The target was the SPIN-DOC-like zinc-finger domain-containing protein of Araneus ventricosus.

Target sequence: MASGKKKRRTEEENREFNQDWTESFAFICNTDGLLTCLICHEKLGHNKKSNLERHFTTKHTQFADKYPTGDARKKAVDELQKNSQVPC

Starting nanobody, numbered sequentially rather than by an antibody scheme: QVKLEESGGGLVQAGGSLRLSCAASGSTSSIDVMGWFRQAPGKEREFVADIFLSSGNTYYADSVKGRFTIYRDNYKNTVYLQMNSLKPEDTAVYYCNALAIRLDKSYWGQGTQVTVSS

Co-folded model of the target and the binder:
Amino acid sequence: MASGKKKRRTEEENREFNQDWTESFAFICNTDGLLTCLICHEKLGHNKKSNLERHFTTKHTQFADKYPTGDARKKAVDELQKNSQVPC
Amino acid sequence: QVKLEESGGGLVQAGGSLRLSCAASGSTSSIDVMGWFRQAPGKEREFVADIFLSSGNTYYADSVKGRFTIYRDNYKNTVYLQMNSLKPEDTAVYYCNALAIRLDKSYWGQGTQVTVSS
């Protein structure tokens, strides 16, 4: 069934992005299916949590130190997102 | 380079008020966030308040909400922390912090002592 194959690919692409990654590592999913860092705008294609975490902790060390996980980080990431209107 | 110069610390009785100031100088155009942390003897440094310079939005630790207010002057090179209804547990060294997010640079003042006596 051609439609089932098409839906499966779309769902697999969308399933790989976890919204918790936005709050934890400052990434969003762009319309092109890549994950984009809200801080430096670098794009990552085939993404697992560990790749996003490694990018964040090695490239944005001062942001990560100032805003440890939890409510403080969520609020700081919300500030990075304020003009973001690109849905996944 | 960015330099942060703090002032306004001192000794105050419980229930009193103080206003801390932090003046930023140098390459300040890249600074995104200014704020305050504090550290009491034998405790870890803790977040107190932030102001995001482009939006003007402010954020506070739960322990100071409703008592402390962070704000900036109209020219955004100086940030203030108005501390009202001070308690002995607010006793700490207060540090001004500035973060240039895209540069991955954090700047700190030398600290100013706040002591709240009962």
């Amino acid at each position: 069934m051609a439609s089932g194959k098409k839906k499966r690919r779309t769902e697999e692409e969308n399933r790989e992005f976890n919204q918790d990654w936005t709050e934890s590592f400052a990434f969003i999913c762009n319309t092109d299916g890549l994950l984009t860092c809200l801080i430096c705008h670098e794009k990552l294609g085939h993404n697992k949590k560990s790749n996003l975490e490694r990018h964040f902790t090695t490239k944005h060390t001062q942001f990560a130190d100032k805003y440890p996980t939890g409510d403080a980080r969520k609020k700081a990431v919300d500030e990075l997102q304020k003009n973001s209107q690109v849905p996944c | 380079q960015v330099k942060l110069e703090e002032s306004g610390g001192g000794l105050v009785q419980a229930g009193g008020s103080l206003r801390l100031s932090c003046a930023a100088s140098g390459s300040t155009s890249s600074i995104d966030v200014m704020g305050w942390f504090r550290q009491a003897p034998g405790k870890e440094r803790e977040f107190v308040a932030d102001i995001f310079l482009s939006s003007g939005n402010t954020y506070y630790a739960d322990s100071v909400k409703g008592r402390f207010t962070i704000y900036r002057d109209n020219y955004k090179n100086t940030v203030y922390l108005q501390m009202n209804s001070l308690k002995p547990e607010d006793t700490a060294v207060y540090y001004c912090n500035a973060l240039a997010i895209r540069l991955d640079k954090s700047y700190w003042g030398q600290g100013t002592q706040v002591t709240v006596s009962s």

The structures here were modeled rather than measured, so every effect on binding is a prediction.

## Variant 1

With Asp50→Ser, Tyr59→Phe, Leu99→Asn and Lys105→Asp, the nanobody ranked far below the starting design, which remained the working design. It could not be placed reliably on the target. Originally, Asp50 in CDR2 formed a salt bridge with target Lys66, Tyr59 hydrogen-bonded to target Glu79, and Leu99 in CDR3 lay against target Gln62, Phe63 and Lys66. Losing the charge, the hydroxyl or the hydrophobic side chain could each have mattered.

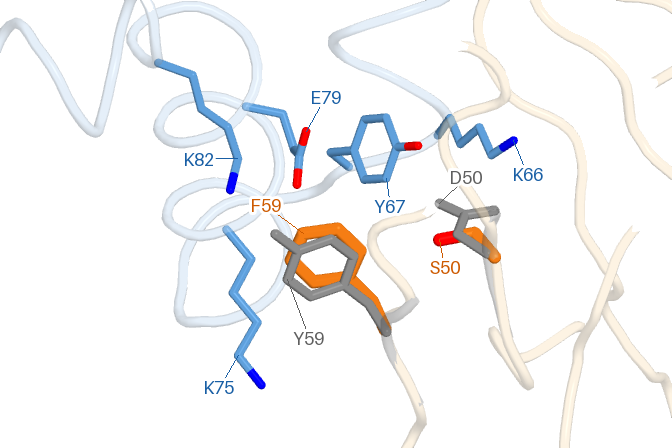
Tyr59→Phe and Asp50→Ser overlaid on the earlier pose near target Lys66, Tyr67 and Glu79, with old side chains gray, new ones orange and target residues blue. These views use one predicted model apiece and draw its polar contacts as dashes; the text counts only contacts that most of the models share.

## Variant 2

Val33→Ser and Asp104→Asn raised computed binding, and this became the working design. In CDR1, valine had only grazed target Lys66 and Tyr67, whereas serine's hydroxyl could hydrogen-bond to both. Asn104 kept aspartate's hydrogen bonds to target Thr61 and the Gln62 backbone, so these needed no negative charge. Serine's new bonds may explain the gain, though neither substitution was tested alone.

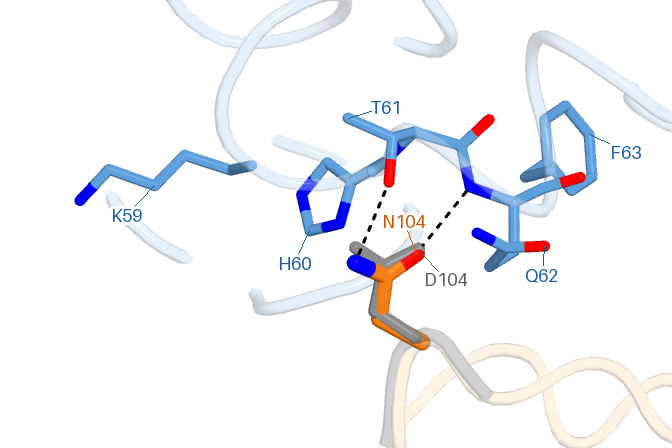
Asp104→Asn beside target His60, Thr61 and Gln62.

## Variant 3

Asn97→Asp and Ile101→Phe, both in CDR3, made a better predicted binder and were carried forward. Asp97 turned a hydrogen bond with target Lys66 into a salt bridge, joining Asp50 at that positive charge. Phe101 kept isoleucine's contacts with target Phe63 and Leu80 but traded Ile39 for Tyr67, plausibly a good fit for an aromatic ring.

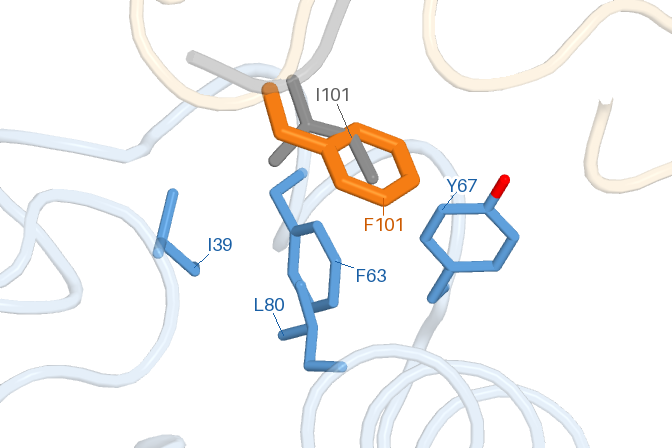
Ile101→Phe among target Ile39, Phe63, Tyr67 and Leu80.

## Variant 4

Ser54→Lys and Ser55→Lys left the ranking about level and were not kept. Ser55 had hydrogen-bonded to target Glu79. Both CDR2 lysines bonded to it through their backbones, and Lys55 also reached the backbone of target Asp78 and Gln81. Neither formed a salt bridge, despite the nearby acids.

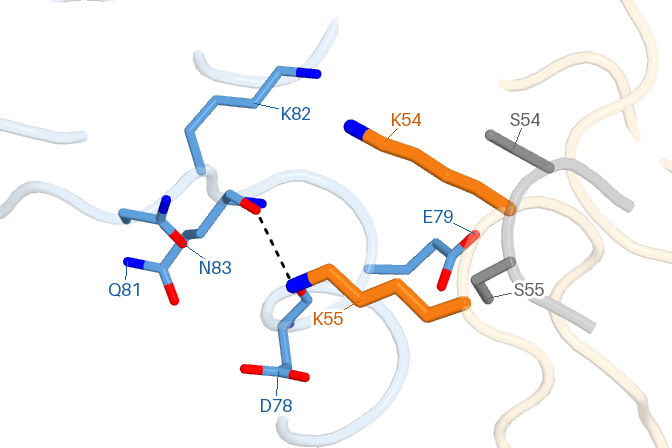
Ser54→Lys and Ser55→Lys near target Asp78, Glu79 and Gln81.

## Variant 5

Computed binding went down with Asp50→Gln and Asn57→Gly. Gln50 still hydrogen-bonded to target Tyr67 but, being neutral, lost the salt bridge to Lys66. Glycine gave up Asn57's hydrogen bond to target Glu79. Either loss may have contributed.

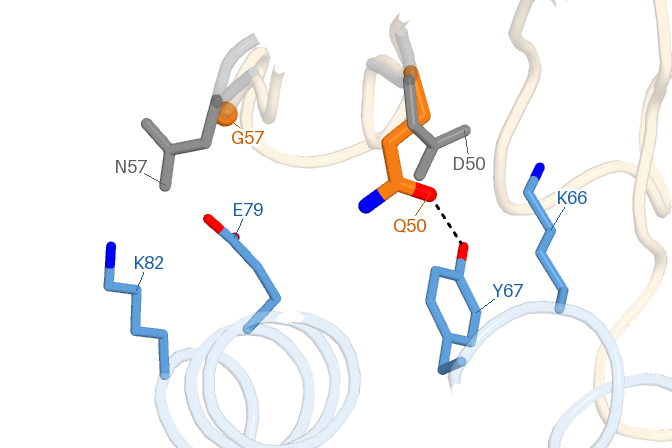
Asp50→Gln and Asn57→Gly with target Lys66, Tyr67 and Glu79.

## Variant 6

The variant carrying Gly35→Met and Asn104→Gly was a much poorer predicted binder. Gly104 lost asparagine's hydrogen bonds to target Thr61 and Gln62. Met35 in CDR1 pressed against target Lys66 and Tyr67, while the binder's Ser33 and Asp50 lost their bonds to Lys66, suggesting that methionine crowded this polar site.

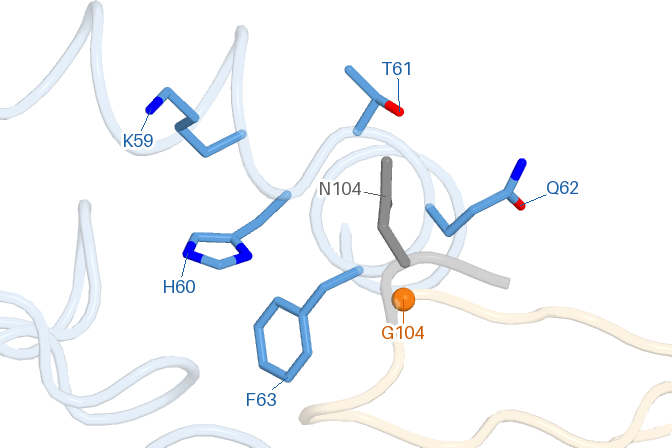
Asn104→Gly beside target His60, Thr61 and Gln62.

## Variant 7

Ser55→Lys with Tyr59→Leu ranked about the same as the working design, which stayed in place. Lys55 again reached the backbone of target Asp78 and Gln81. Leu59 kept tyrosine's contacts with target Ala72 and Lys75 and exchanged Asp71 for Tyr67. The binder's Ser33 and Asn57 lost hydrogen bonds to target Lys66 and Glu79, respectively, perhaps offsetting any gain.

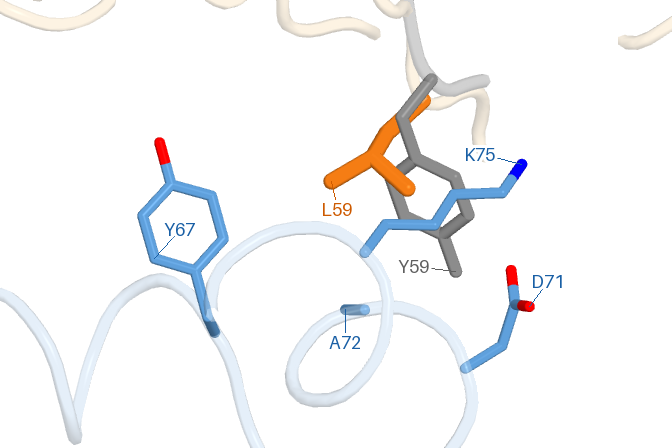
Tyr59→Leu among target Tyr67, Asp71, Ala72 and Lys75.

## Variant 8

Computed binding held steady with Ser54→Lys and Tyr59→Leu, and the pair was set aside. Lys54 rested against target Asn83, which serine had only brushed. Leu59 again met target Tyr67, Ala72 and Lys75, so an aliphatic side chain seemed an adequate replacement for the ring.

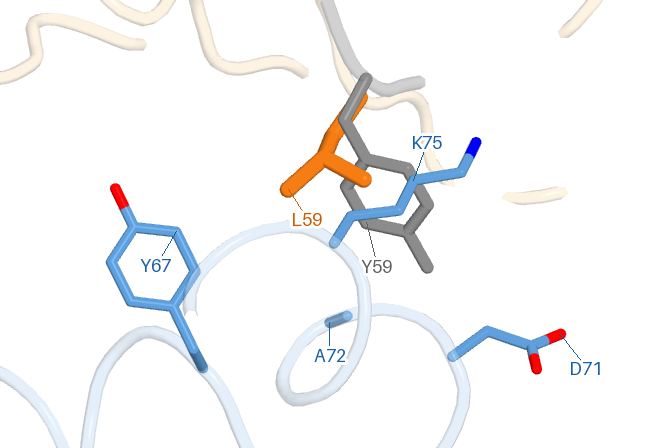
Tyr59→Leu beside target Tyr67, Ala72 and Lys75.

## Variant 9

Ser55→Thr, Asn57→Ser, Leu99→Glu and Asn104→Ser sent computed binding sharply down. No dependable binding arrangement emerged. The substitutions altered the residues bonded to target Glu79, shortened the one bonded to Thr61 and Gln62, and put a charge where leucine had lain along Gln62 and Lys66. Their effects could not be separated.

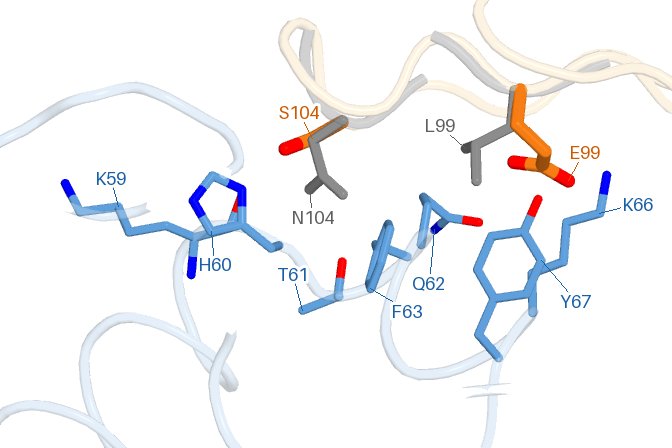
Asn104→Ser and Leu99→Glu overlaid on the earlier pose near target Thr61, Gln62 and Lys66.

## Variant 10

Asp50→Glu and Ser106→Tyr produced a comparable predicted binder and were not adopted. Unlike glutamine, glutamate preserved the salt bridge with target Lys66 as well as the hydrogen bond to Tyr67, suggesting that charge mattered more than length. Tyr106 in CDR3 extended serine's contact with target Gln62 to Lys66, without evident benefit.

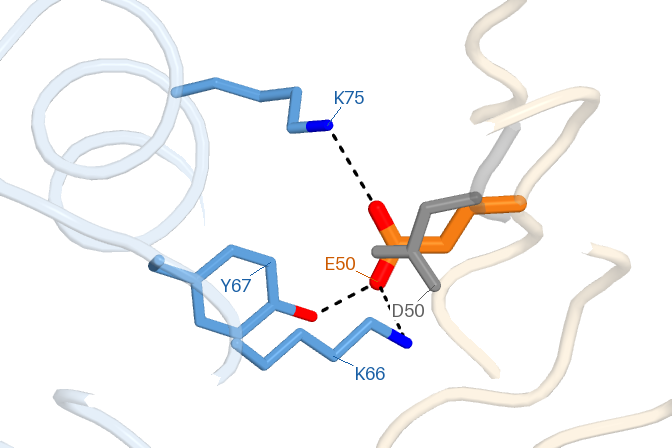
Asp50→Glu with target Lys66, Tyr67 and Lys75.

## Variant 11

With Ser55→Tyr and Phe101→Ile, the design ranked lower. Tyr55 replaced serine's side-chain bond to target Glu79 with a backbone one and reached Lys82 and Asn83. Ile101 regained target Ile39 but lost Tyr67. This was consistent with a preference for phenylalanine, although Tyr55 could also have been responsible.

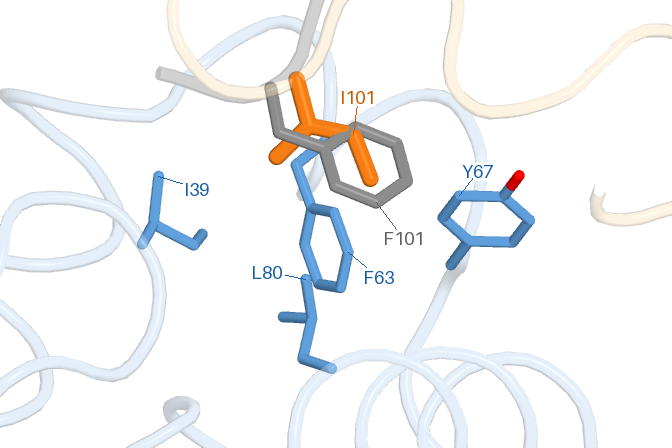
Phe101→Ile among target Ile39, Phe63, Tyr67 and Leu80.

## Variant 12

A far poorer predicted binder came from Ser33→Gln and Phe52→Ile. Its position on the target was uncertain. Ser33 had bonded to target Lys66 and Tyr67, while Phe52 in CDR2 had covered Tyr67, Ala76 and Glu79. Glutamine may have been too long, or isoleucine unable to replace a broad ring.

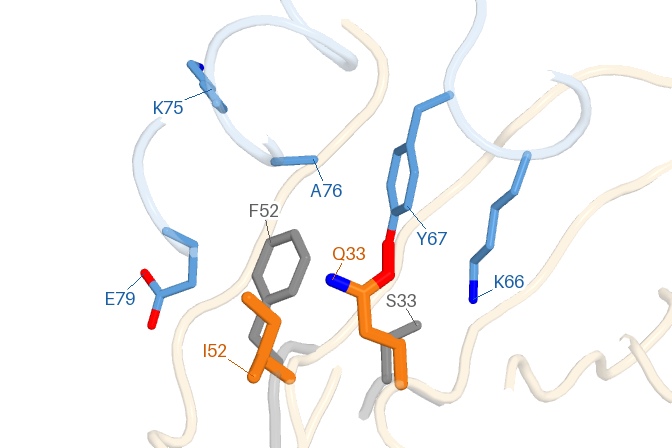
Ser33→Gln and Phe52→Ile near target Lys66, Tyr67, Ala76 and Glu79.

## Variant 13

Ser55→Tyr and Tyr59→Phe lowered computed binding. Tyr55 contacted target Lys82 and Asn83 but no longer bonded to Glu79. Phe59 kept target Lys75 and gained Tyr67, while losing Asp71 and Ala72. Both variants with Tyr55 had now fallen, hinting that its bulky ring was unwelcome.

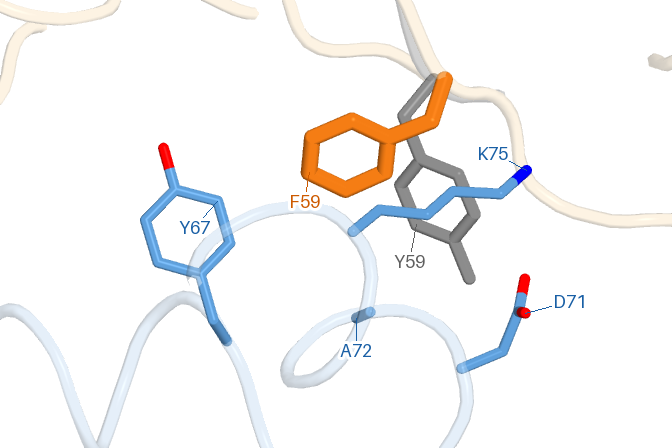
Tyr59→Phe among target Tyr67, Asp71, Ala72 and Lys75.

## Variant 14

Combining Ser54→Lys, Ser55→Lys, Tyr59→Leu and Arg102→Phe gave a higher-ranking variant, the new working design. This time Lys55 formed a salt bridge with target Asp78, Lys54 hydrogen-bonded with Glu79, and Leu59 took up its familiar contacts. The backbone of binder Thr58 gained a bond to target Lys75. In CDR3, Phe102 exchanged arginine's hydrogen bond to target His41 for contact with Cys40.

The first three substitutions had made little difference in pairs. The gain could therefore have come from Phe102, from having all three together, or from both.

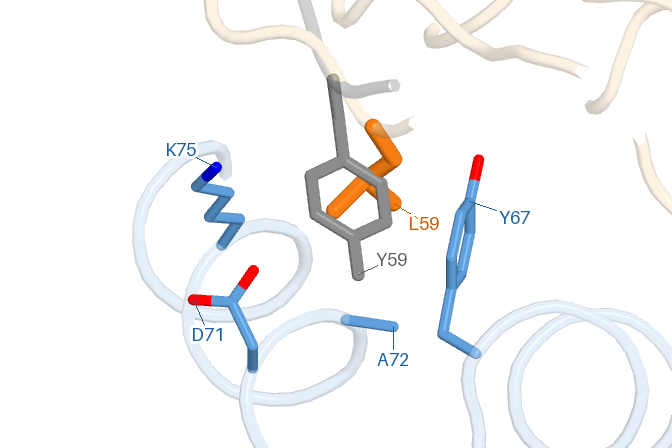
Tyr59→Leu with target Tyr67, Ala72 and Lys75.

## Variant 15

Computed binding fell steeply with Ser33→Leu and Thr58→Ile. Leucine touched target Tyr67 but could not make serine's hydrogen bond, and position 58 lost its backbone bond to target Lys75. The nanobody shifted, and its Phe52 lost contact with both those residues. As with Gln33, a larger side chain at 33 may have fitted badly.

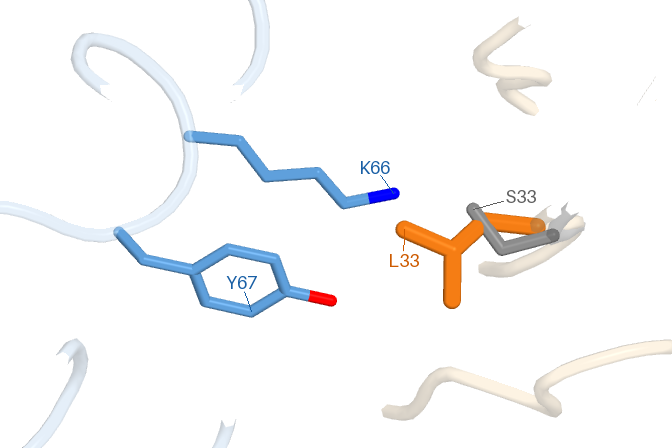
Ser33→Leu near target Lys66 and Tyr67, with the old binder overlaid on the new pose.

## Variant 16

Asp50→Gly, Lys55→Ser, Phe101→Trp and Phe102→Tyr together ranked below the working design. Gly50 lost its hold on target Lys66 and Tyr67, and Ser55 bonded to Glu79 but gave up the Asp78 salt bridge. Trp101 and Tyr102 preserved the earlier rings' contacts, with tryptophan adding target Glu79, so the lost charges seemed the likelier cause.

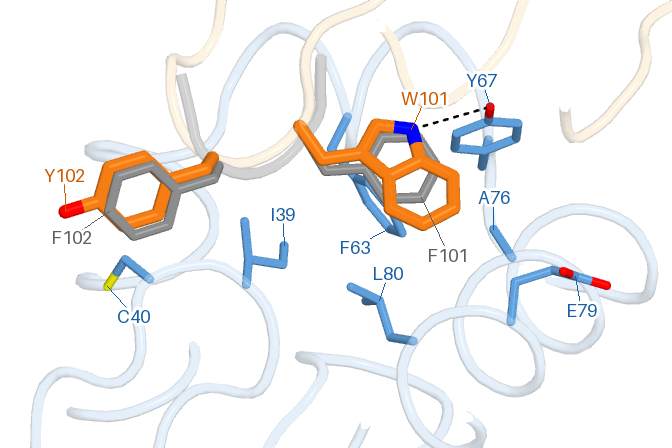
Phe101→Trp and Phe102→Tyr near target Cys40, Phe63, Tyr67 and Leu80.

## Variant 17

Lys55→His and Leu59→Tyr made a poorer predicted binder. Histidine, shorter and mostly neutral, bonded to target Glu79 but lost lysine's links to Asp78 and Gln81. Tyr59 traded target Tyr67 for Asp71. The backbone bonds from binder Lys54 and Thr58 also disappeared, suggesting that these CDR2 residues worked as a group.

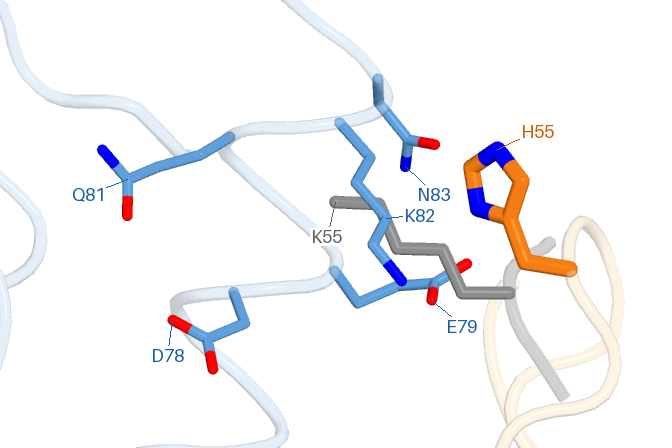
Lys55→His near target Asp78, Glu79, Gln81 and Lys82.

## The final design

Variant 14 was the best overall, ranking far above the start with a confidently modeled interface. It carried Val33→Ser, Ser54→Lys, Ser55→Lys, Tyr59→Leu, Asn97→Asp, Ile101→Phe, Arg102→Phe and Asp104→Asn.

Final sequence: QVKLEESGGGLVQAGGSLRLSCAASGSTSSIDSMGWFRQAPGKEREFVADIFLKKGNTLYADSVKGRFTIYRDNYKNTVYLQMNSLKPEDTAVYYCDALAFFLNKSYWGQGTQVTVSS

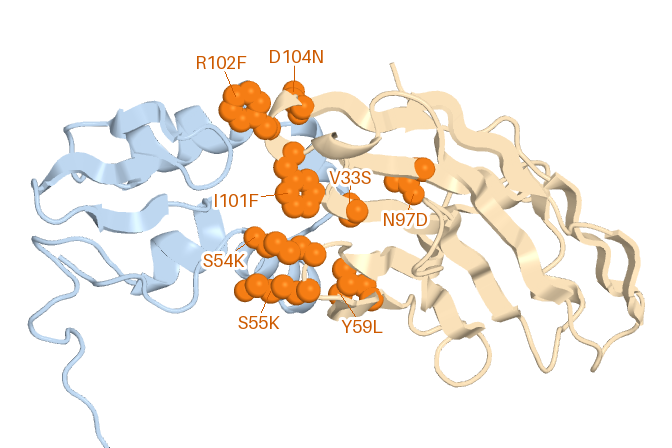
The final complex, with the target pale blue, the binder pale orange and side chains that differ from the start as orange spheres.

The predictions favored acidic side chains at binder positions 50 and 97 around target Lys66, and a small hydrogen-bonding serine at 33 beside target Tyr67. They favored phenylalanines at 52 and 101 and leucines at 59 and 99 along the target's helical surface, from Gln62 to Leu80. Asparagine or aspartate at 104 secured target Thr61 and Gln62. Lysines at 54 and 55, facing target Asp78 and Glu79, were favored only in combination with Leu59 and Phe102.

Although substitutions always came in groups, the predictions argued against removing the charge at 50, enlarging 33 or 35, making 99 polar, shrinking 52 or 104, or placing a ring at 55.